A binding site that mixes oily and charged side chains poses a double problem: a partner must bury the hydrocarbon without stranding polar groups away from water. The target here, an HTH cro/C1-type domain-containing protein from Actinomycetes (possibly just one domain of it), presents such a surface, with helices and loops that place leucines among acidic and basic residues. The binder is an antibody Fv. All structures and binding effects described here come from computation, not measurement.

Target: MVLRGRPLDHRGVPKIALTAQWAAAEVGRRARARRELLDLSQEDASYLAGVSTTWWSAFERGMRTRAELPQLLGAAHALGMDSGELLKGLLPDTVREPAQVHQTRPRPRR

Starting design: VH: QVQLQQSGAELVKPGASVKLSCTPSGFTISKRVIQWVKQRPEQGLEWIGRILVFLGLTKYDPKFQGKATITADTSSNTAYLQLSSLTSEDTAVYYCASGGDYGYDVNLMAYWGQGTTVTVSS VL: DIEMTQSPSSLGVSVGEKVTMSCKSSQNLYNSVLGINRLAWYQQKPGQSPKLLIYWASTRASGVPDRFTGTGSGTDFTLTISSVKAEDLAVYYCQQHMGGTATFGAGTKLELK

Structure prediction before any mutation:
């Protein structure tokens, strides 16, 4: 189903692709600022993270919306950050649109 | 309260080595930049070098290459400065310093140890 | 290497006077990605460890009184004390932290006349 404006599921929740784009941009911004603070080159950071420099450059630009767990852990390592700090505040409910204010909160699973 | 506790004063002979320690309370060093600064009697501050503890990466002022060795042990939450081949020029107070947690203040010297006096006498 | 030049080397003042001291860097300290000048000021009172006063050229550290103001950009920086108090008698050091290194200036000693 295609609604004008935004791709939503049946409950009005934004699809994960839009959330991933916003989160990747924020993570990339954090990574660039931290790398510059530590005076590391992109080459140094990519080497320490176990990724290519091309990958790292795209990561900083928010283009890595489907980064794998080892890549994110490697990036956090290279930046001297806990991986939780790199992702802080990027839970789905913090990136959802105003419509998600009317959605039920996640419930404990049984 | 954040404090950097440094080891006690050292009286050593020329040609010896000494290893100074710096142990924070109130935070862990594992994600910090720890820096060392020298101050000879009645003189200014000289930056020795620093360690990015999380990577084990060191950088030194060229004047201290071969003189100073900076290490850290995350299991004891302690950073170290080793000085080798001591001479009278090494007689000074040695400070350790650290920045804050994350963000833009990690490379600043926001917290300072009390200093360790090293006296090199013949 | 980045050289840091402070002037004057010492400065005699009376309580309540406005004081200005200079710090010049041999290289531009502005980092455009971070949007900051990587320049800090430290105060060292007799017999004490240094204390951070100002970072990023103009931001006061926590607990630093409003009478301390850092200004400047690029290569030229100034620390101003708007109304000196007796407890401000100290040596003041500027410090660059570019490129993973640090360099201190030689210091400006603030003394009572």
């Amino acid at each position: 189903m295609v609604l004008r404006g935004r791709p939503l599921d049946h409950r009005g929740v934004p699809k994960i692709a839009l959330t991933a784009q916003w989160a990747a941009a924020e993570v990339g911004r954090r990574a660039r600022a931290r790398r510059e603070l530590l005076d590391l080159s992109q080459e140094d950071a990519s080497y320490l993270a176990g990724v290519s420099t091309t990958w790292w450059s795209a990561f900083e630009r928010g283009m890595r919306t489907r980064a794998e767990l080892p890549q994110l852990l490697g990036a956090a390592h290279a930046l001297g950050m806990d991986s939780g700090e790199l992702l802080k505040g990027l839970l789905p409910d913090t990136v959802r649109e105003p419509a998600q204010v009317h959605q039920t909160r996640p419930r404990p699973r049984r | 309260q954040v404090q950097l506790q440094q080891s006690g004063a050292e009286l050593v002979k020329p040609g010896a080595s000494v290893k100074l320690s710096c142990t924070p309370s109130g935070f862990t060093i594992s994600k910090r930049v720890i820096q060392w600064v020298k101050q000879r009697p009645e003189q200014g501050l000289e930056w020795i070098g620093r360690i990015l503890v999380f990577l084990g990466l060191t950088k030194y002022d060229p004047k201290f290459q071969g003189k100073a060795t900076i290490t850290a042990d995350t299991s004891s939450n302690t950073a170290y400065l080793q000085l080798s081949s001591l001479t009278s020029e090494d007689t000074a107070v040695y400070y350790c310093a650290s920045g804050g947690d994350y963000g833009y203040d990690v490379n600043l010297m926001a917290y300072w140890g009390q200093g360790t006096t090293v006296t090199v006498s013949s | 290497d980045i050289e840091m030049t402070q002037s004057p080397s010492s400065l005699g003042v009376s309580v309540g006077e406005k004081v200005t001291m200079s710090c010049k860097s041999s290289q531009n300290l502005y980092n455009s990605v971070l949007g900051i000048n990587r320049l800090a000021w430290y105060q060292q009172k007799p017999g004490q460890s240094p204390k951070l006063l100002i970072y990023w050229a103009s931001t006061r550290a926590s607990g630093v009184p409003d009478r301390f103001t850092g200004t400047g950009s690029g290569t030229d920086f100034t620390l101003t004390i708007s109304s000196v108090k007796a407890e401000d008698l100290a040596v003041y050091y500027c410090q660059q932290h570019m490129g993973g290194t640090a360099t201190f200036g030689a210091g400006t000693k603030l003394e009572l006349k």

Numbering is sequential along each chain. Binder residues are marked heavy or light, and unmarked residues belong to the target. Each round alters the template, the best design so far.

## Round 1: heavy 104

The first replacement is heavy tyrosine 104 to arginine, in CDR-H3, where the ring rests on Ala33. The variant is predicted to bind as well as the template, which stays. The arginine lies against Leu37, and light Val33 takes up Ala33. Arginine's hydrocarbon stem can probably substitute for a ring here.

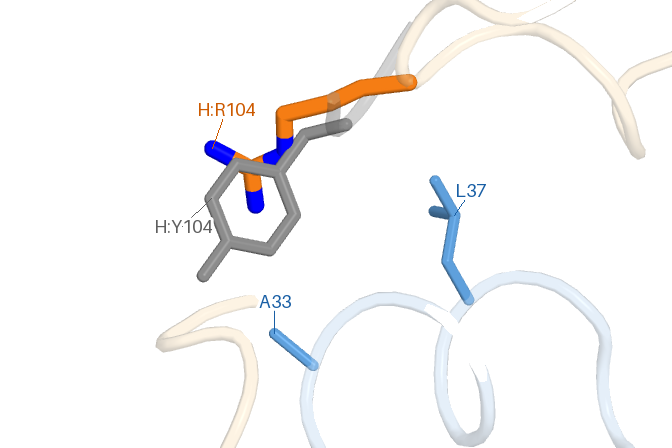
Heavy tyrosine 104 to arginine beside Ala33 and Leu37, with the old side chain gray, the new one orange and target residues blue. Dashes in these pictures mark polar contacts in a single prediction; the description keeps to bonds found in a majority of the models.

## Round 2: heavy 50 and 101

Heavy arginine 50 to methionine is paired with heavy aspartate 101 to tryptophan. The arginine, in CDR-H2, grazes Leu38; the aspartate, in CDR-H3, has no consistent contact. The pair makes predicted binding far weaker and is dropped. No reliable complex emerges, so lost charge and added bulk cannot be told apart as causes.

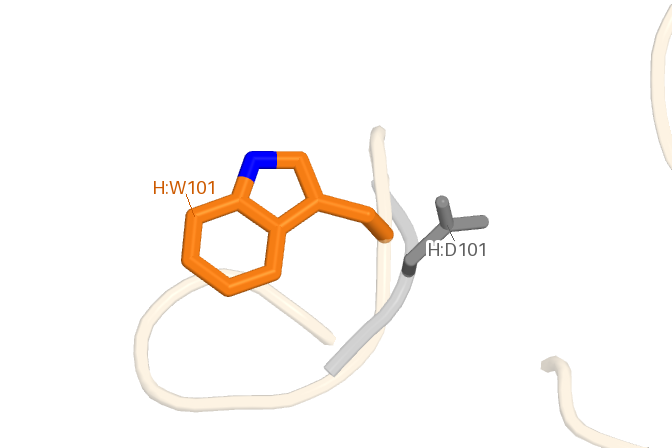
Heavy aspartate 101 to tryptophan, overlaid on the earlier pose, with no target residue near enough to draw.

## Round 3: heavy 50 and 107

Heavy arginine 50 to valine accompanies heavy asparagine 107 to methionine, at a CDR-H3 residue that hydrogen-bonds to the Leu37 backbone. When both are applied, binding should weaken greatly, and the template stands. Again the bound arrangement is uncertain. Removal of heavy Arg50, common to this round and the previous one, is a suspect but has not been isolated.

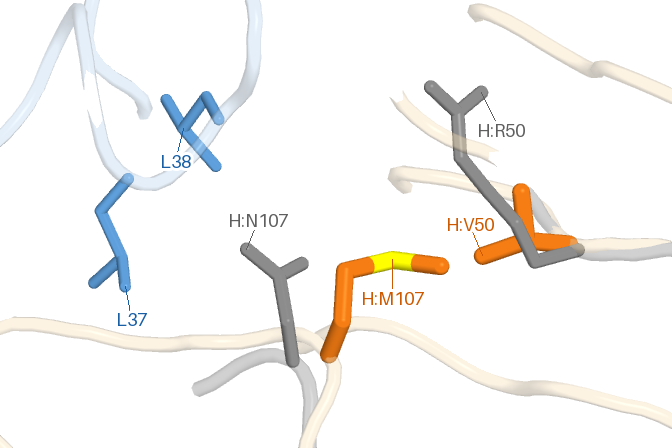
Heavy asparagine 107 to methionine and heavy arginine 50 to valine, overlaid on the earlier pose near Leu37 and Leu38.

## Round 4: heavy 55

Heavy leucine 55 to methionine alters a CDR-H2 residue nestled against Leu48, His77 and Ala78. Relative to the template, the modelled interaction is neither stronger nor weaker, so leucine stays. Methionine keeps Leu48 and trades the others for Leu40, apparently an even exchange of nonpolar contact.

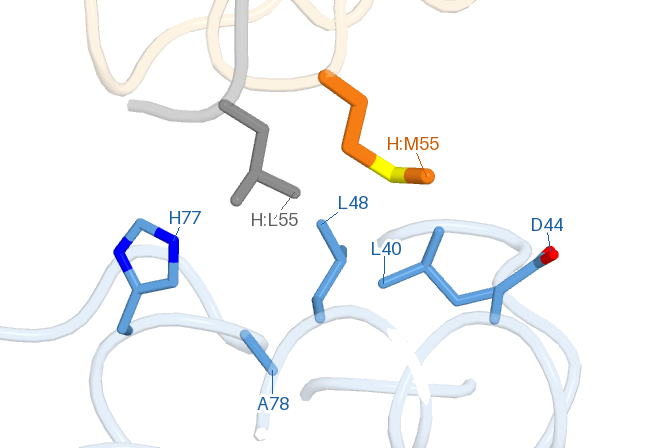
Heavy leucine 55 to methionine among Leu40, Asp44, Leu48, His77 and Ala78.

## Round 5: light 102

Light alanine 102 to lysine lengthens a CDR-L3 residue that has no lasting contact with the target. The variant is predicted to be a better binder and becomes the template. The lysine only brushes Asp39. Attraction between opposite charges, which acts beyond touching distance, may explain the gain.

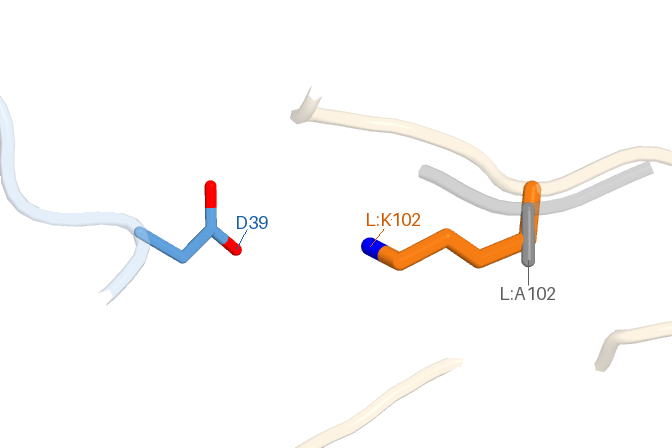
Light alanine 102 to lysine near Asp39, with the old binder overlaid on the new pose.

## Round 6: heavy 54

Heavy phenylalanine 54 to serine removes a CDR-H2 ring that lies on Leu48 in the current model. This makes computed binding weaker, and phenylalanine is retained. Serine makes no stable contact, although heavy Val106 gains one with Leu37. A small hydroxyl side chain presumably cannot bury the surface that the ring covers.

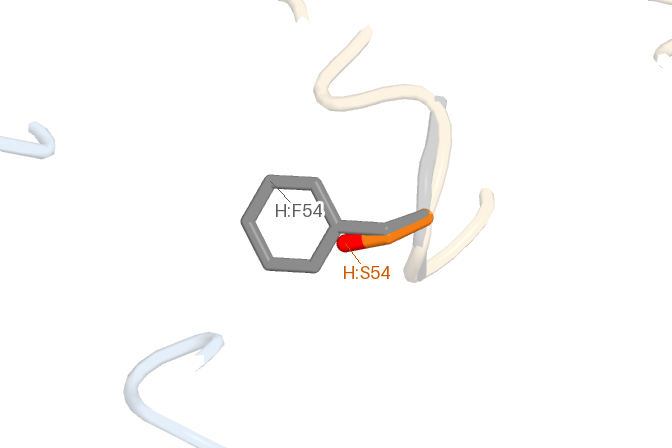
Heavy phenylalanine 54 to serine, with the old binder overlaid on the new pose and no target residue near enough to draw.

## Round 7: heavy 55

Next comes heavy leucine 55 to arginine, where the leucine touches Leu48. With this replacement, binding should weaken, so the template is kept. Yet arginine retains Leu48, lies against His77 and hydrogen-bonds to its side chain and backbone, while heavy Arg50 bonds to the Asp39 backbone. These contacts do not explain the loss; the cost of partly burying a charge might.

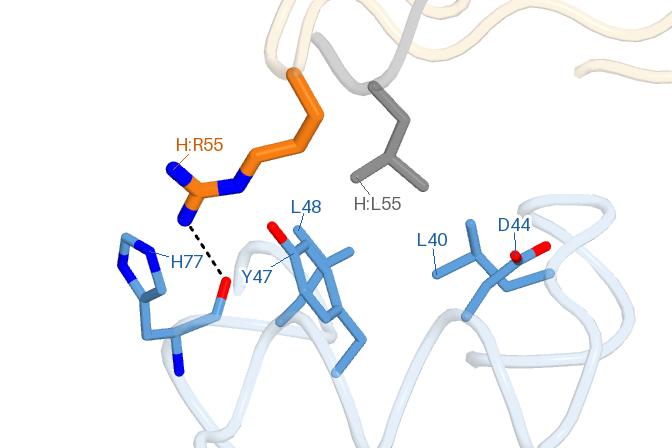
Heavy leucine 55 to arginine among Leu40, Asp44, Tyr47, Leu48 and His77.

## Round 8: heavy 50

Heavy arginine 50 to lysine changes a residue now salt-bridged to Asp39. The predicted interaction is about equal to that of the template, which remains. Lysine preserves the bridge. Heavy Lys59 also pairs with Asp44, and heavy Tyr102 and heavy Asn107 gain hydrogen bonds, without net benefit. Positive charge seems to matter more here than the group carrying it.

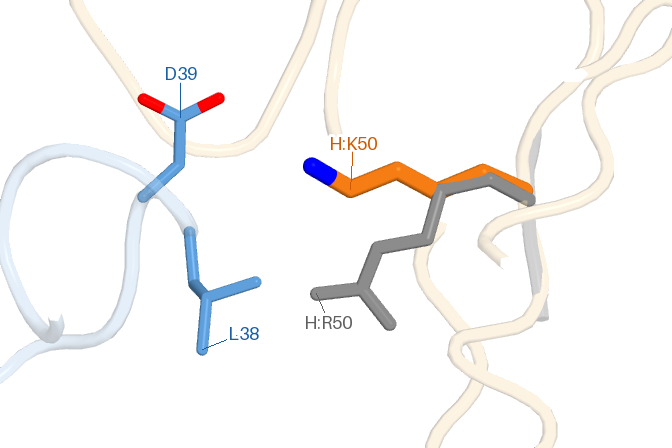
Heavy arginine 50 to lysine near Leu38 and Asp39, with the old binder overlaid on the new pose.

## Round 9: heavy 55 and light 38

Heavy leucine 55 to glutamate comes with light arginine 38 to tyrosine. The leucine touches Leu48, and the arginine, in CDR-L1, skims Glu36 and Leu37. The variant is predicted to be a far worse binder and is discarded. Its placement on the target is unresolved. Both replacements make the binder more negative near acidic target residues, so either could contribute.

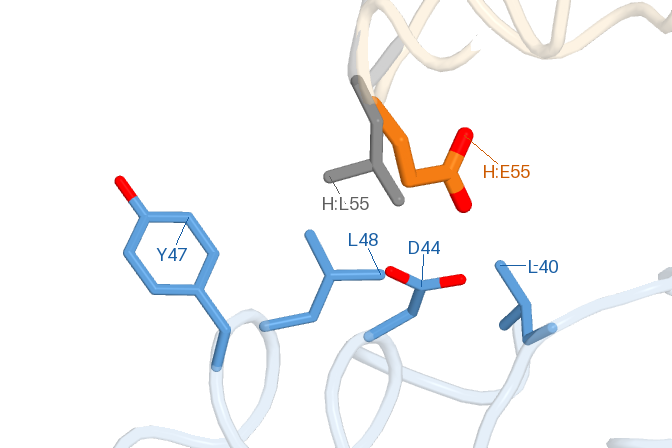
Heavy leucine 55 to glutamate, overlaid on the earlier pose near Leu40, Asp44, Tyr47 and Leu48.

## Round 10: heavy 55

Heavy leucine 55 to asparagine puts an amide of similar size at the Leu48 contact. It makes predicted binding stronger and is carried forward. Asparagine keeps Leu48, adds His77 and hydrogen-bonds to the Ala78 backbone. Heavy Phe54 gains Leu79, heavy Leu57 gains Leu48, and heavy Val106 gains Arg34. A neutral amide probably satisfies the backbone without the penalty of burying a charge.

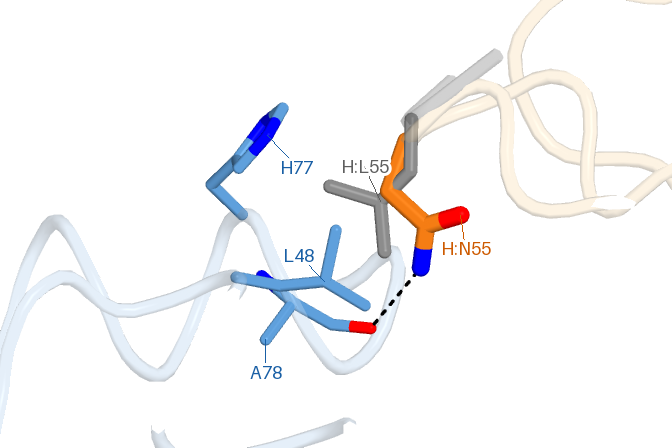
Heavy leucine 55 to asparagine near Leu48, His77 and Ala78, with the old binder overlaid on the new pose.

## Round 11: heavy 55 and 102

Heavy asparagine 55 to glutamine lengthens that amide, while heavy tyrosine 102 to glutamate removes a CDR-H3 ring from Met81. When both are applied, binding should persist about unchanged, and neither is adopted. Glutamine keeps Leu48 and the Ala78 hydrogen bond, and glutamate just reaches Arg34. Heavy Phe54 shifts from Leu38 and Leu79 to His77. Either amide may serve, though opposing effects could be cancelling.

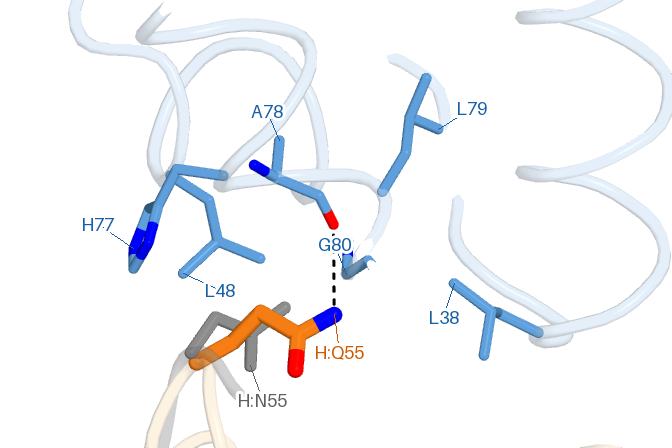
Heavy asparagine 55 to glutamine among Leu38, Leu48, His77, Ala78, Leu79 and Gly80.

## Round 12: heavy 102 and light 38

Heavy tyrosine 102 to leucine joins light arginine 38 to methionine. The tyrosine covers Met81, and the arginine hydrogen-bonds to the backbone of Glu36 and Leu37. Relative to the template, the modelled interaction is weaker, so both are dropped. The leucine's backbone bonds to Arg34 and heavy Lys59 pairs with Asp39, but methionine disengages and heavy Asn55 leaves His77. Losing the arginine's hydrogen bonds is a plausible cause, though not an isolated one.

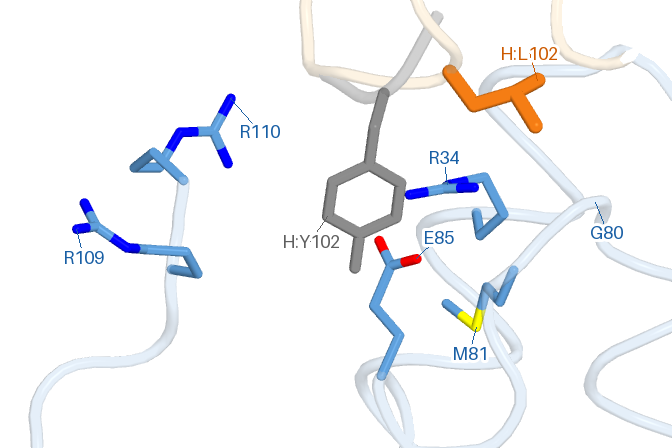
Heavy tyrosine 102 to leucine with Arg34, Gly80, Met81, Glu85, Arg109 and Arg110.

## Round 13: heavy 55

Heavy asparagine 55 to aspartate changes the charge, but hardly the shape, of the residue touching Leu48, His77 and the Ala78 backbone. The variant is predicted to bind far worse, and asparagine stays. Only the Leu48 contact survives. A carboxylate cannot donate a hydrogen bond to a backbone carbonyl and is costly to strip of water, which likely accounts for the fall.

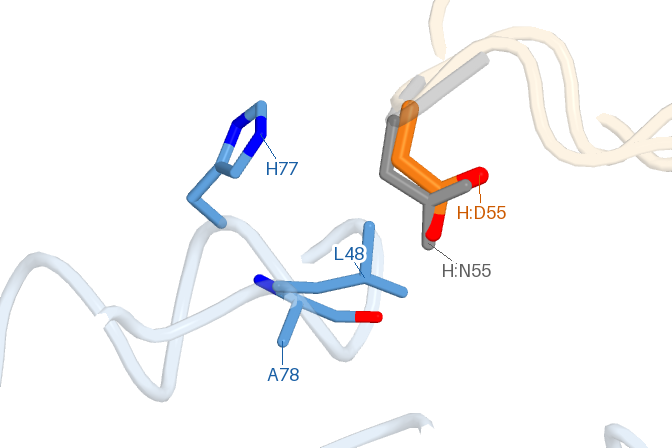
Heavy asparagine 55 to aspartate near Leu48, His77 and Ala78.

## Round 14: heavy 54

Heavy phenylalanine 54 to histidine exchanges the ring now seated among Leu38, Ala78, Leu79 and Gly80. This makes computed binding far weaker and is rejected. Histidine holds only Gly80, and contacts from heavy Asn55, heavy Val106 and light Gly100 lapse. New salt bridges from light Arg38 and light Lys102 to Asp39 do not compensate. The smaller, polar ring probably suits this oily patch poorly.

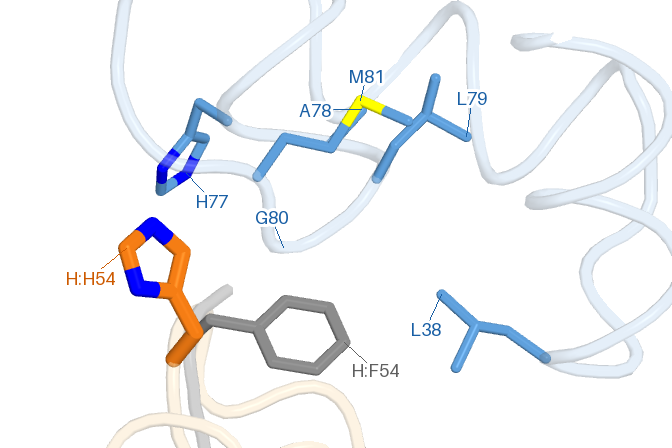
Heavy phenylalanine 54 to histidine among Leu38, His77, Ala78, Leu79, Gly80 and Met81.

## Round 15: heavy 107

Heavy asparagine 107 to tyrosine replaces the amide bonded to the Leu37 backbone. With it, binding should stay about the same, and the template is unchanged. Tyrosine leans on Leu38, heavy Lys59 and light Lys102 pair with Asp39, and light Arg38 meets Leu37, while heavy Asn55 loses His77. The new contacts apparently offset the missing hydrogen bond.

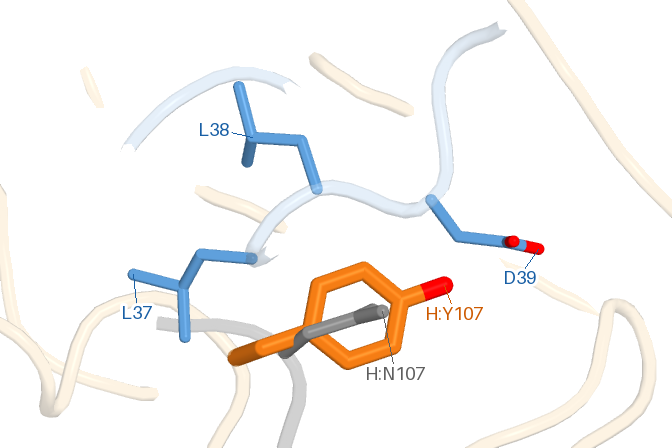
Heavy asparagine 107 to tyrosine beside Leu37, Leu38 and Asp39.

## Round 16: heavy 57 and 102

Heavy leucine 57 to aspartate is combined with heavy tyrosine 102 to threonine. The leucine, in CDR-H2, touches Asp44 and Leu48, and the tyrosine touches Met81. The predicted interaction is stronger, and this variant becomes the template. Aspartate keeps Leu48, while threonine lightly meets Arg34 and Glu85. Heavy Lys59 pairs with Asp44, and light Arg38 trades its Leu37 hydrogen bond for a salt bridge to Asp39. Better charge pairing may be responsible, but neither replacement can be credited alone.

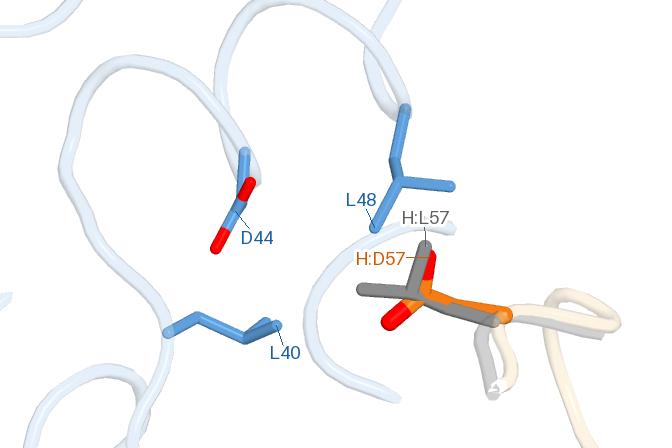
Heavy leucine 57 to aspartate near Leu40, Asp44 and Leu48.

## Round 17: heavy 54 and 101

Heavy phenylalanine 54 to leucine accompanies heavy aspartate 101 to asparagine. The ring contacts Leu38, Leu79 and Gly80, and the aspartate's backbone now hydrogen-bonds to Arg34. The variant is predicted to be a worse binder, so the template stands. Leucine reaches only Gly80, asparagine disengages, and heavy Tyr104 loses Leu37, despite new bonds from heavy Lys31 to Asp82 and heavy Asn55 to the His77 backbone. Leucine may be too small, although the second replacement could share the blame.

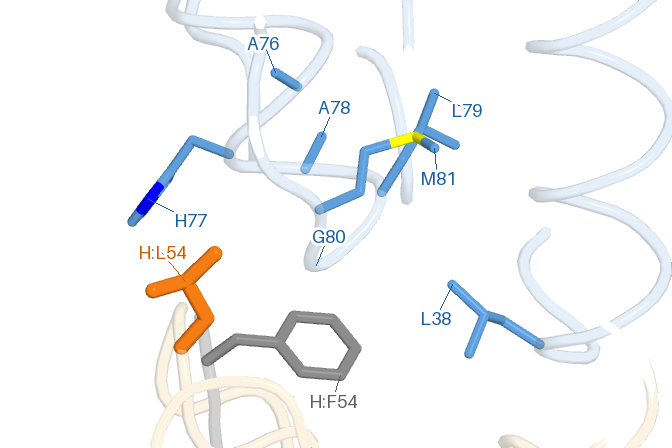
Heavy phenylalanine 54 to leucine among Leu38, Ala76, His77, Ala78, Leu79, Gly80 and Met81.

## What the target wants

The best design is that of round 16, carrying light Lys102 and heavy Asn55, Asp57 and Thr102. It is predicted to bind far better than the start, with a confidently modelled interface.

Final design: VH: QVQLQQSGAELVKPGASVKLSCTPSGFTISKRVIQWVKQRPEQGLEWIGRILVFNGDTKYDPKFQGKATITADTSSNTAYLQLSSLTSEDTAVYYCASGGDTGYDVNLMAYWGQGTTVTVSS VL: DIEMTQSPSSLGVSVGEKVTMSCKSSQNLYNSVLGINRLAWYQQKPGQSPKLLIYWASTRASGVPDRFTGTGSGTDFTLTISSVKAEDLAVYYCQQHMGGTKTFGAGTKLELK

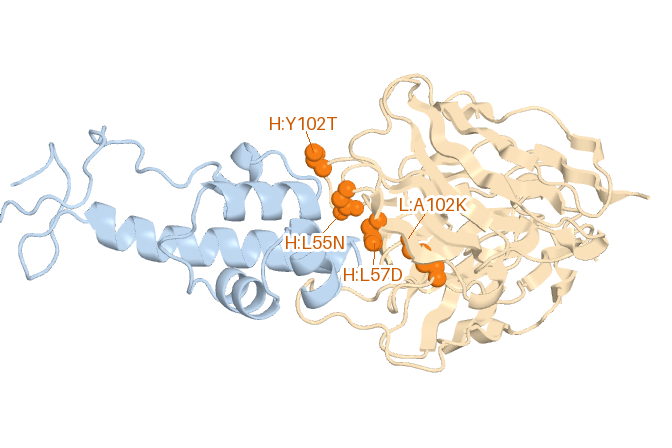
The whole final complex, with the target pale blue, the binder pale orange and side chains that differ from the start as orange spheres.

The predictions favor a large, nonpolar ring at heavy 54, against Leu38, Leu79 and Gly80, and beside it a neutral amide at heavy 55 that reaches the Ala78 backbone. Further nonpolar contact comes from heavy Leu52 on Leu40, and from heavy Tyr104, heavy Val106, light Val33 and light Leu34 along the helix from Arg32 to Leu38. Light Asn31 and the light Gly100 backbone hydrogen-bond to Glu36 and Asp39, respectively.

They also favor positive charge facing the acidic residues: light Arg38, light Lys102 and arginine or lysine at heavy 50 near Asp39, and heavy Lys59 at Asp44. The evidence for keeping a charge at heavy 50 and light 38 comes from paired replacements and is less certain. Heavy 104 tolerates arginine, heavy 107 tolerates tyrosine, and heavy 102 need not be aromatic.

The changes to avoid, by these predictions, are smaller or polar residues at heavy 54, either charge at heavy 55, and removal of the basic residues around Glu36 and Asp39. Extra hydrogen bonds or salt bridges do not by themselves ensure stronger predicted binding.